User: The target is an XRE family transcriptional regulator from Enterobacterales, and the binder is a nanobody, numbered sequentially along its chain.
Target sequence: MEPFNFKQFWLGMSKDERDAFAEEAGTTAHYIMTHTQRKTRMPKKRFIDQLFKACKKRKPNLTKQELVLFFY
Starting nanobody: QVQLVETGGGLVQAGGSLRLSCAASGSTSSLDFVGWFRQAPGKEREFVATIFLRDGGTYYADSVKGRFTISRDNGKNMVYLQMHSLKPEDTAIYYCAADDGGGPLNPGLIDYWGQGTQVTVSS

Here is the predicted structure of the unmutated complex.
């Protein structure tokens, strides 16, 4: 099973889309740009849950396991 | 374990200024951010501002942009919220908040909180 390419997904969005995505996940575009898409650390479960909810709105067929695999 | 203590709250007239301080102690080296939330009577806690400790990046709620400035000292143990052009709508208990996660805008993602300091803005 291939991981979801969150980095490509994130970097492919416009500035306005990234800002909206980040706020839906409870964070800032700055944090995602500098840490989350670069995999500088494993996110906490609660944060992964919020990231997944925001991803799912844009990629309805995405599973949480596919998102988690990006960070693993 | 992180302890956060707010100071600097008080009564101020509309248009006035106030500076809040947050002292962080304990295991602070792992924190990603320190920020401020506020809660008016009968409302939920709402995000005000945050500063990211590794690079000094800041982020503000739209309702306070241009009026409030978040900053930190060189030692990273003190975070300040400088408030200008205060309005009666800014009246609330202000809470310092910190976490080592990635969710500075959502109180449900934040583990460390101060006890709060009251800010009252009279007209």
């Amino acid at each position: 099973m291939e991981p979801f390419n969150f980095k490509q997904f994130w970097l492919g969005m416009s500035k306005d889309e990234r800002d909206a995505f980040a706020e839906e996940a409870g964070t800032t575009a700055h944090y995602i740009m500098t840490h989350t898409q670069r995999k500088t650390r494993m996110p906490k479960k609660r944060f992964i849950d919020q990231l997944f909810k925001a991803c799912k709105k844009r990629k309805p067929n995405l599973t949480k396991q596919e998102l988690v695999l990006f960070f693993y | 374990q992180v302890q956060l203590v707010e100071t600097g709250g008080g009564l101020v007239q509309a248009g006035g200024s106030l500076r809040l301080s947050c002292a962080a102690s304990g295991s602070t080296s792992s924190l990603d951010f320190v920020g401020w939330f506020r809660q008016a009577p009968g409302k939920e806690r709402e995000f005000v501002a945050t500063i990211f400790l590794r690079d000094g990046g800041t982020y503000y709620a739209d309702s306070v942009k241009g009026r409030f400035t978040i900053s930190r000292d060189n030692g990273k143990n003190m975070v300040y919220l400088q408030m200008h052009s205060l309005k009666p709508e800014d009246t609330a208990i202000y809470y310092c908040a910190a976490d080592d996660g990635g969710g500075p805008l959502n109180p449900g993602l934040i583990d460390y909180w101060g006890q709060g300091t009251q800010v009252t803005v009279s007209s």
All structures and outcomes here are computed, not measured: they rest on a model's own scoring of the interface. Each mutant is built on the running best and compared with it. First, tell me if P to L at position 104 compromises binding.

Model: It doesn't; the model predicts stronger binding, a plain gain, so L104 joins the running best. Position 104 is in CDR3, where P104 packs against the target's T27. L104 reaches T27, T28 and Y31, and a backbone-to-backbone hydrogen bond forms with G26. Leucine's larger, flexible greasy side chain probably suits this patch better, though a few contacts elsewhere are lost.

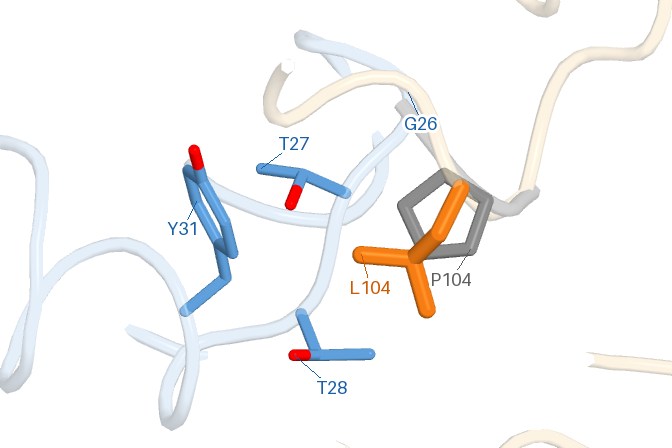
P to L at position 104, with the old side chain in gray, the new one in orange and target residues G26, T27, T28 and Y31 in blue. Here and below, any dashes link polar atoms that lie close in one sampled model; only those that persist from model to model count as bonds in the text.

User: If you tried D to G at position 32, G to R at position 102 and D to E at position 111 in the binder, what outcome for binding would you anticipate?

Model: A steep predicted decline, so the running best stays. In CDR1, D32 hydrogen-bonds to the target's Y31 and forms a salt bridge with R41. In CDR3, G102 makes a backbone hydrogen bond to T27, and D111 pairs with K44 and R46. The model finds no placement of this mutant it trusts, so its new contacts can't be read. Losing the acid at 32 may hurt, since glycine can't pair with R41, but the three mutations aren't separated.

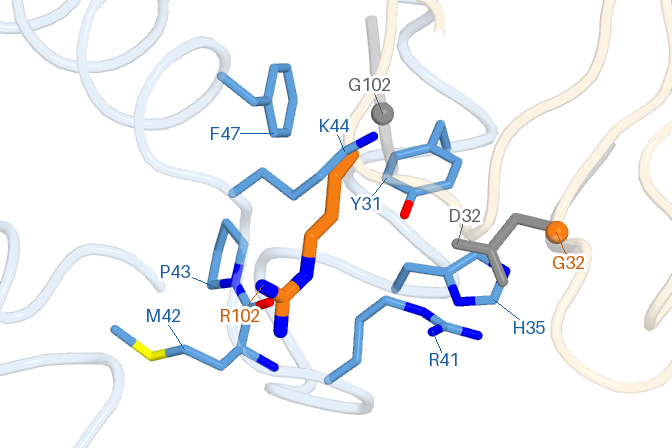
D to G at position 32 and G to R at position 102, laid onto the earlier design's pose, near target residues Y31, R41 and K44.

User: Label the R to I at position 54 variant as gain, loss, or neutral with respect to binding.

Model: Gain, by a plain margin in the prediction, and I54 is carried forward. R54, in CDR2, hydrogen-bonds to the backbone of the target's T34 but sits near R38, another positive charge. I54 gives up that bond and packs on H35 instead. Relief from the like charges, plus a greasy contact, is a plausible reason.

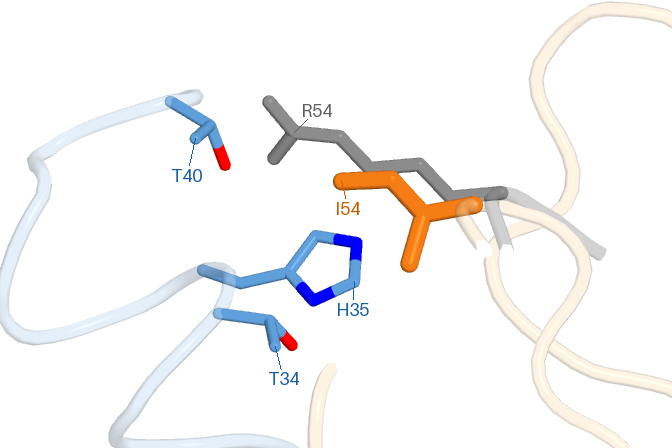
R to I at position 54, with target residues T34, H35 and T40.

User: Would I to V at position 110 disrupt binding to the target?

Model: Yes, the model expects severe disruption, and the running best is unchanged. I110 lies late in CDR3 and has no steady contact with the target. Valine is only slightly smaller, yet the model no longer settles on a trustworthy pose. The contacts don't explain why.

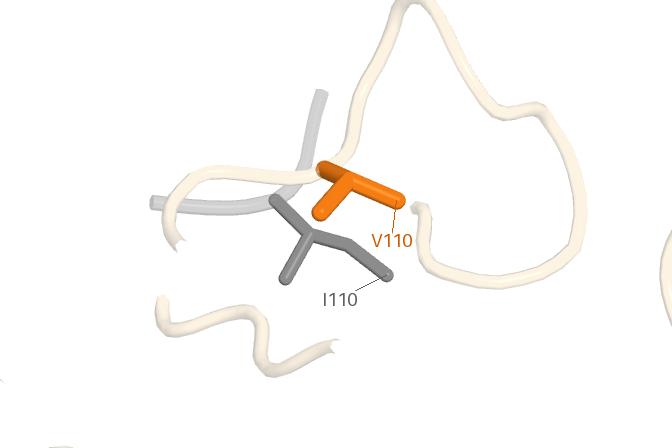
I to V at position 110, with no target residue close enough to be drawn.

User: Tell me if I to M at position 54, D to Y at position 100 and L to G at position 109 compromise binding.

Model: Yes, predicted binding is badly compromised; the mutant is set aside. I54 packs on the target's H35, while in CDR3 D100 forms a salt bridge with K44 and L109 packs on R46. No reliable pose emerges for the mutant. Tyrosine lacks the negative charge to pair with K44, and glycine has no side chain to cover R46, so either could contribute, but nothing here tells them apart.

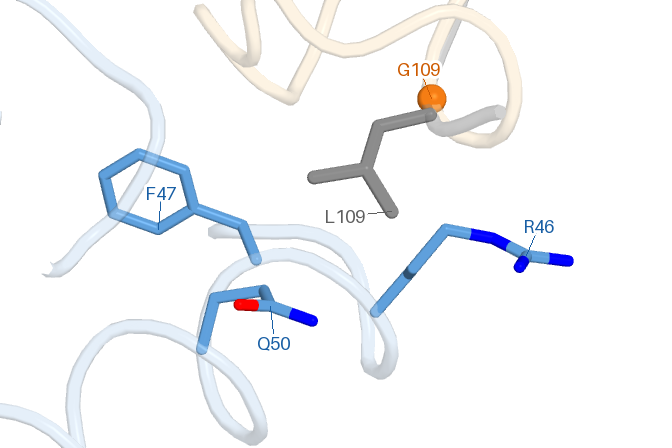
L to G at position 109, with target residues R46, F47 and Q50.

User: If you tried F to L at position 52 in the binder, what outcome for binding would you anticipate?

Model: A decline, predicted to be plain rather than drastic, so F52 stays. In CDR2, F52 packs on the target's T28, H30 and Y31. L52 keeps H30 and Y31 but drops T28, while L109 picks up Q50 elsewhere. The smaller, non-aromatic side chain probably covers this surface less well.

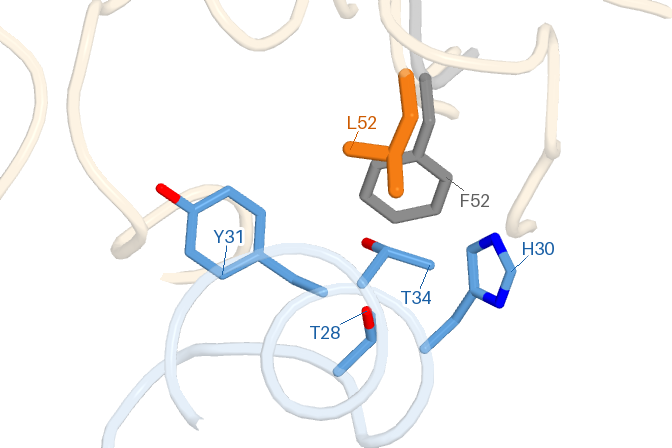
F to L at position 52, with target residues T28, H30, Y31 and T34.

User: Label the variant with L to E at position 104, N to S at position 106 and L to G at position 109 as gain, loss, or neutral with respect to binding.

Model: Loss, and a large one by the model's estimate; the running best holds. All three positions are in CDR3. L104 packs on T27, T28 and Y31 of the target and bonds to G26 through the backbone; N106 makes only marginal contact with G26 and Q50; L109 packs on R46. The mutant has no dependable pose. Removing the side chain at 109 may matter, but this trio can't show whether E104 is harmful by itself.

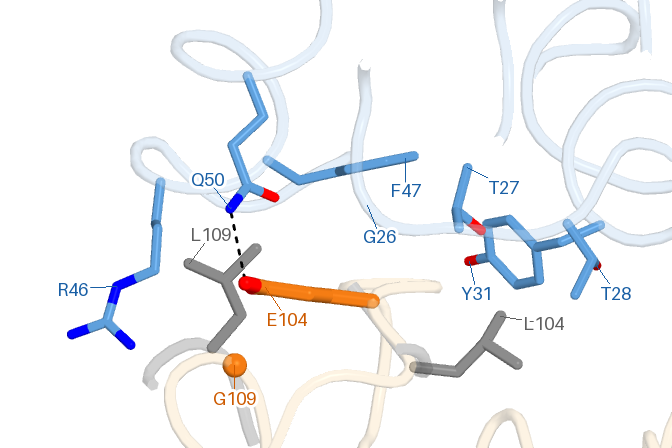
L to E at position 104 and L to G at position 109, with target residues G26, T28, Y31, R46 and F47.

User: Would D to E at position 55 disrupt binding to the target?

Model: Yes, heavily, according to the prediction, so D55 remains. D55, in CDR2, hydrogen-bonds to the target's H30. E55 keeps that bond, adds one to H35 and packs on T34 and H35. Meanwhile D32 and I54 lose their packing on H35, and F52 loses T28. The longer acid may crowd its neighbors off H35, though that hardly accounts for so large a drop.

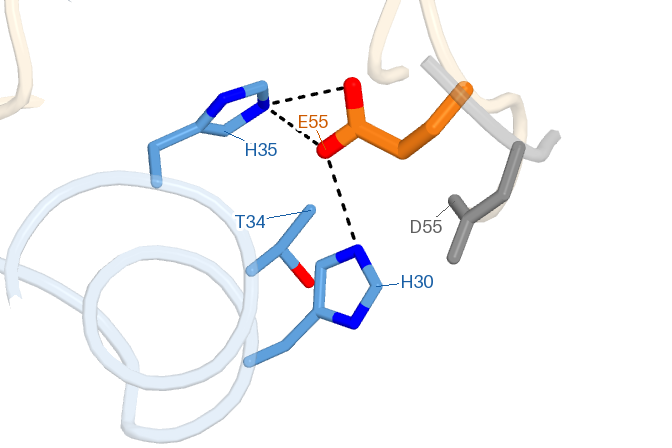
D to E at position 55, with target residues H30, T34 and H35.

User: Tell me if D to W at position 99 compromises binding.

Model: Yes, the expected loss is large, and the running best doesn't change. In CDR3, D99 forms a salt bridge with the target's K44. Tryptophan is bulky and uncharged, so it can't replace that pairing, which is a likely reason for the drop. The model offers no trustworthy pose to show what W99 does instead.

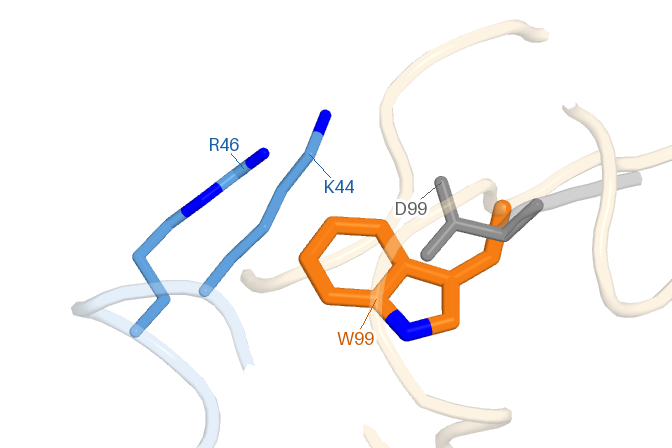
D to W at position 99, with target residues K44 and R46.

User: If you tried G to Q at position 108 in the binder, what outcome for binding would you anticipate?

Model: Essentially no change in the prediction, so G108 is kept. This CDR3 residue uses its backbone to hydrogen-bond to the target's R46, and Q108 does the same. Because the contact doesn't depend on the side chain, swapping that side chain probably matters little.

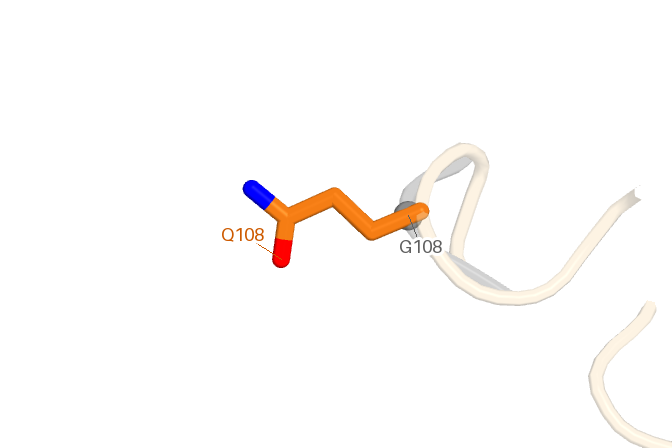
G to Q at position 108, with no target residue close enough to be drawn.

User: Label the variant with F to R at position 52, D to N at position 99 and D to N at position 111 as gain, loss, or neutral with respect to binding.

Model: Loss, again predicted to be large, and none of it is carried forward. F52 packs on the target's T28, H30 and Y31; D99 pairs with K44, and D111 with K44 and R46. Asparagine is polar but neutral, so both acids give up their salt bridges, a probable cost. With no confident placement, the share due to R52 stays unknown.

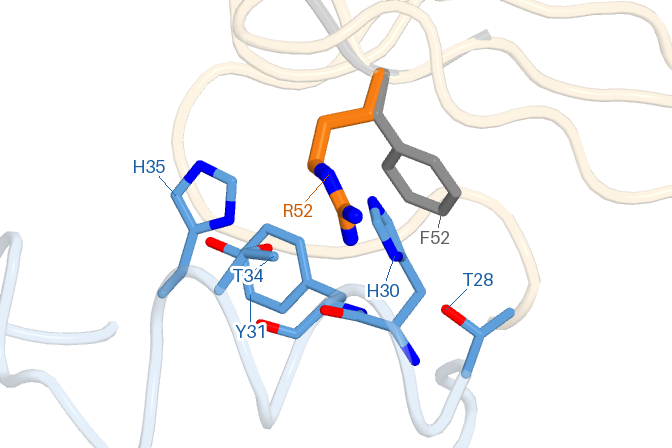
F to R at position 52, laid onto the earlier design's pose, with target residues T28, H30, Y31, T34 and H35.

User: Would T to I at position 28, F to L at position 52 and L to E at position 104 disrupt binding to the target?

Model: No, the model predicts much stronger binding, and all three become part of the running best. Position 28, in CDR1, has no steady target contact before or after. L52 packs on H30, Y31, T34 and H35. E104 keeps the backbone bond to G26 and the packing on T28 and Y31, and adds hydrogen bonds to T27 and T28. A polar acid beside two threonines is a sensible match, but the gain belongs to the trio: F to L at position 52 looked worse alone, in the earlier background.

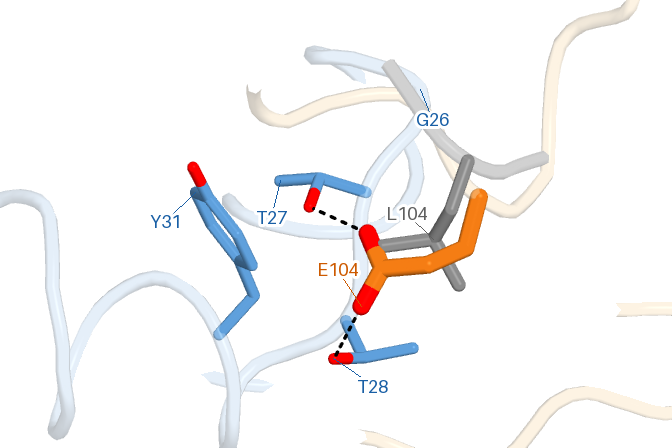
L to E at position 104, with target residues G26, T27, T28 and Y31.

User: Tell me if T to S at position 50, L to I at position 52 and G to E at position 102 compromise binding.

Model: Yes, severely, on the model's reckoning; the running best stands. In CDR2, T50 only grazes the target's T28, while L52 packs on H30, Y31, T34 and H35. In CDR3, G102 now makes its backbone hydrogen bond to Y31. The mutant's pose is too uncertain to read, and the contacts don't reveal which mutation does the damage.

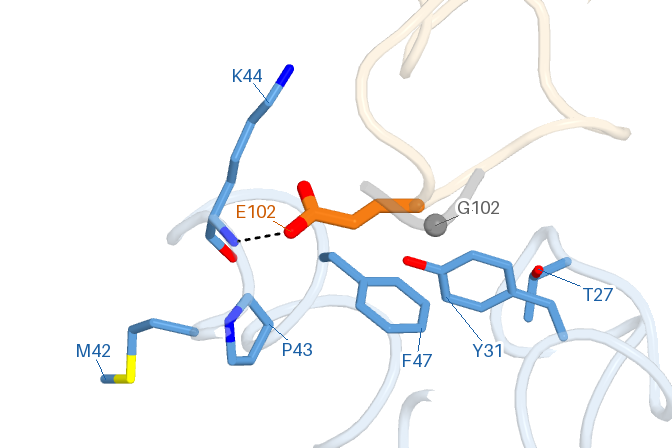
G to E at position 102, with target residues T27, Y31, K44 and F47.

User: If you tried E to P at position 104 in the binder, what outcome for binding would you anticipate?

Model: A sharp predicted decline, so E104 stays. E104 hydrogen-bonds to the target's T27 and T28, bonds to G26 through the backbone, and packs on T28 and Y31. P104 keeps only packing on T27, and L52 loses T34 and H35. Proline has no polar side chain to offer the threonines, which probably explains part of the drop.

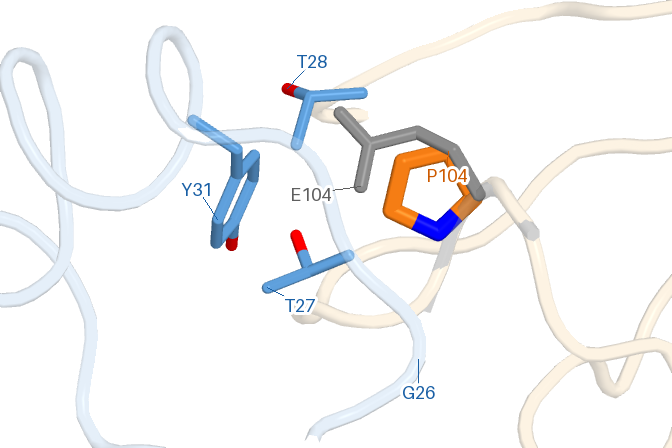
E to P at position 104, with target residues G26, T27, T28 and Y31.

User: Label the G to E at position 102 variant, this time alone, as gain, loss, or neutral with respect to binding.

Model: Loss, predicted to be large even in isolation, so G102 is retained. E102 looks busy: it hydrogen-bonds to the target's Y31 and the backbone of K44, and packs on Y31, K44 and F47. But D32 loses both its hydrogen bond to Y31 and its packing there, and L52 also leaves Y31. The added side chain may be displacing better-placed neighbors.

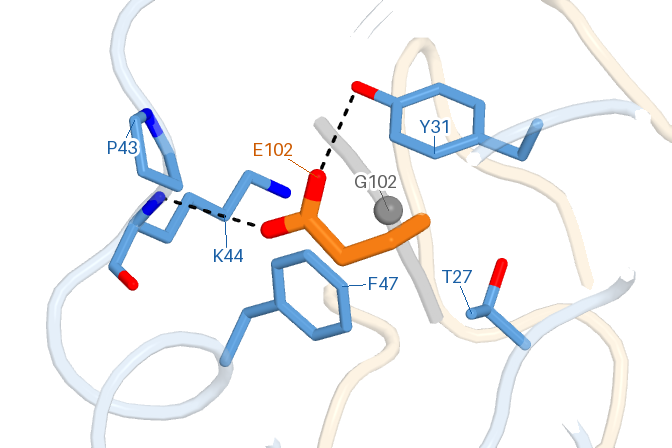
G to E at position 102, with target residues T27, Y31, P43, K44 and F47.

User: Would P to E at position 107 disrupt binding to the target?

Model: Yes, the prediction is strong disruption, and P107 stays. Neither residue at this CDR3 position has a steady target contact. Nearby, L105 even gains packing on T28 and N106 on G26. The listed contacts therefore don't explain the result.

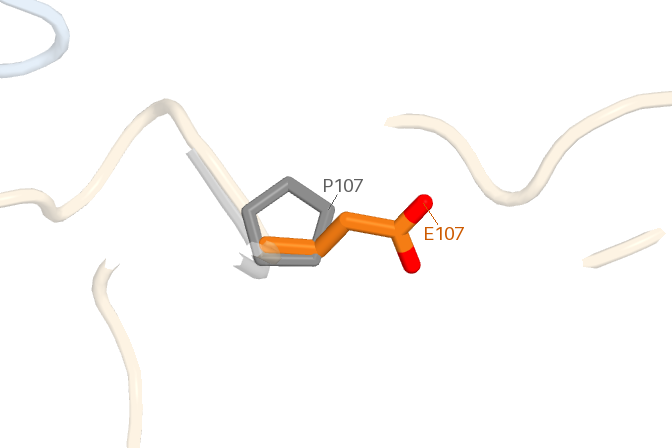
P to E at position 107, with no target residue close enough to be drawn.

User: Tell me if L to A at position 105 compromises binding.

Model: Yes, the model foresees a large loss and the running best keeps L105. This CDR3 leucine packs on the target's E23, G26 and T27 and bonds to G26 through the backbone. A105 preserves the backbone bond and T27, but no longer packs on E23 or G26. New backbone bonds from G102 and N106 don't rescue it. Alanine is probably too small to fill the space.

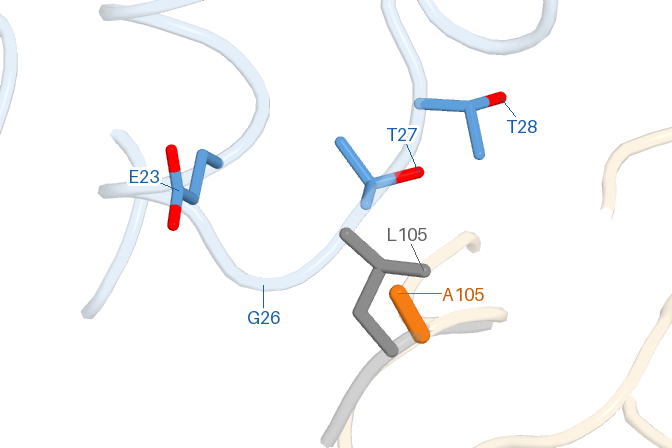
L to A at position 105, with target residues E23, G26, T27 and T28.

User: If you tried I to F at position 54, G to T at position 57 and D to S at position 100 in the binder, what outcome for binding would you anticipate?

Model: A large decline is predicted, and the running best is untouched. In CDR2, F54 spreads from H35 onto H30, Y31 and T34, and T57 packs on H30, which G57 merely grazes. L52, however, loses Y31, T34 and H35. In CDR3, S100 gives up D100's salt bridge with K44, as an uncharged residue must. That may weigh heavily, but the three effects aren't separated.

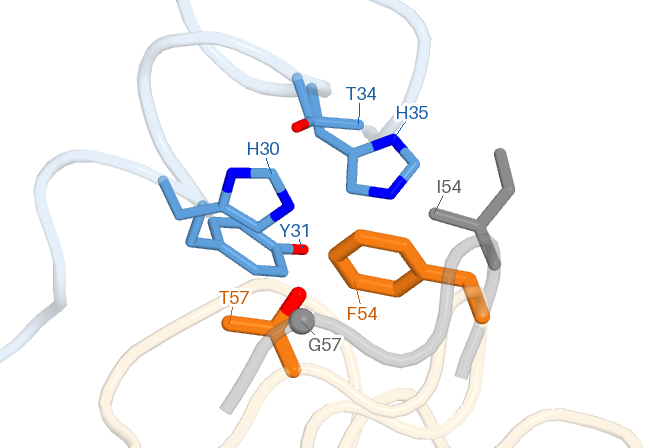
I to F at position 54 and G to T at position 57, with target residues H30, Y31, T34 and H35.

User: Which design is the overall best, then?

Model: It is the running best from the mutant that brought in I28, L52 and E104, which also carries I54. The model predicts far stronger binding than for the starting nanobody.
Final nanobody: QVQLVETGGGLVQAGGSLRLSCAASGSISSLDFVGWFRQAPGKEREFVATILLIDGGTYYADSVKGRFTISRDNGKNMVYLQMHSLKPEDTAIYYCAADDGGGELNPGLIDYWGQGTQVTVSS

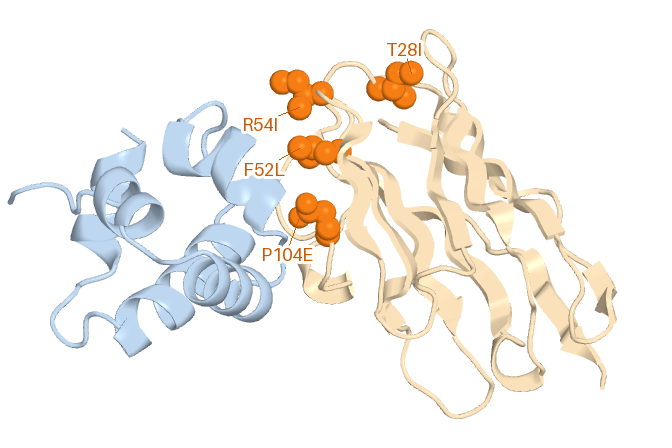
The whole final complex, with the target in pale blue, the binder in pale orange and the side chains that differ from the start as orange spheres.

User: What does this target want from a binder?

Model: The predictions favor acids facing its basic patch: D32 toward R41, D99 and D100 toward K44, and D111 toward K44 and R46. Only D99 is tested alone, and only as tryptophan; the others change in groups. Around T27 and T28, they favor E104 over proline, although glutamate's benefit arrives with two other mutations. L105 should stay large and greasy. L109 probably should too, though it is never tested alone.

In CDR2, I54 is favored over arginine near H35, and D55 over the longer glutamate. Position 52 depends on context: phenylalanine beats leucine in one background, yet leucine sits in the best design. Avoid a glutamate at G102, even though it makes more contacts of its own. G108 tolerates glutamine. Finally, leave I110 and P107 alone: neither touches the target steadily, yet changing either is predicted to be costly, for reasons the contacts don't show.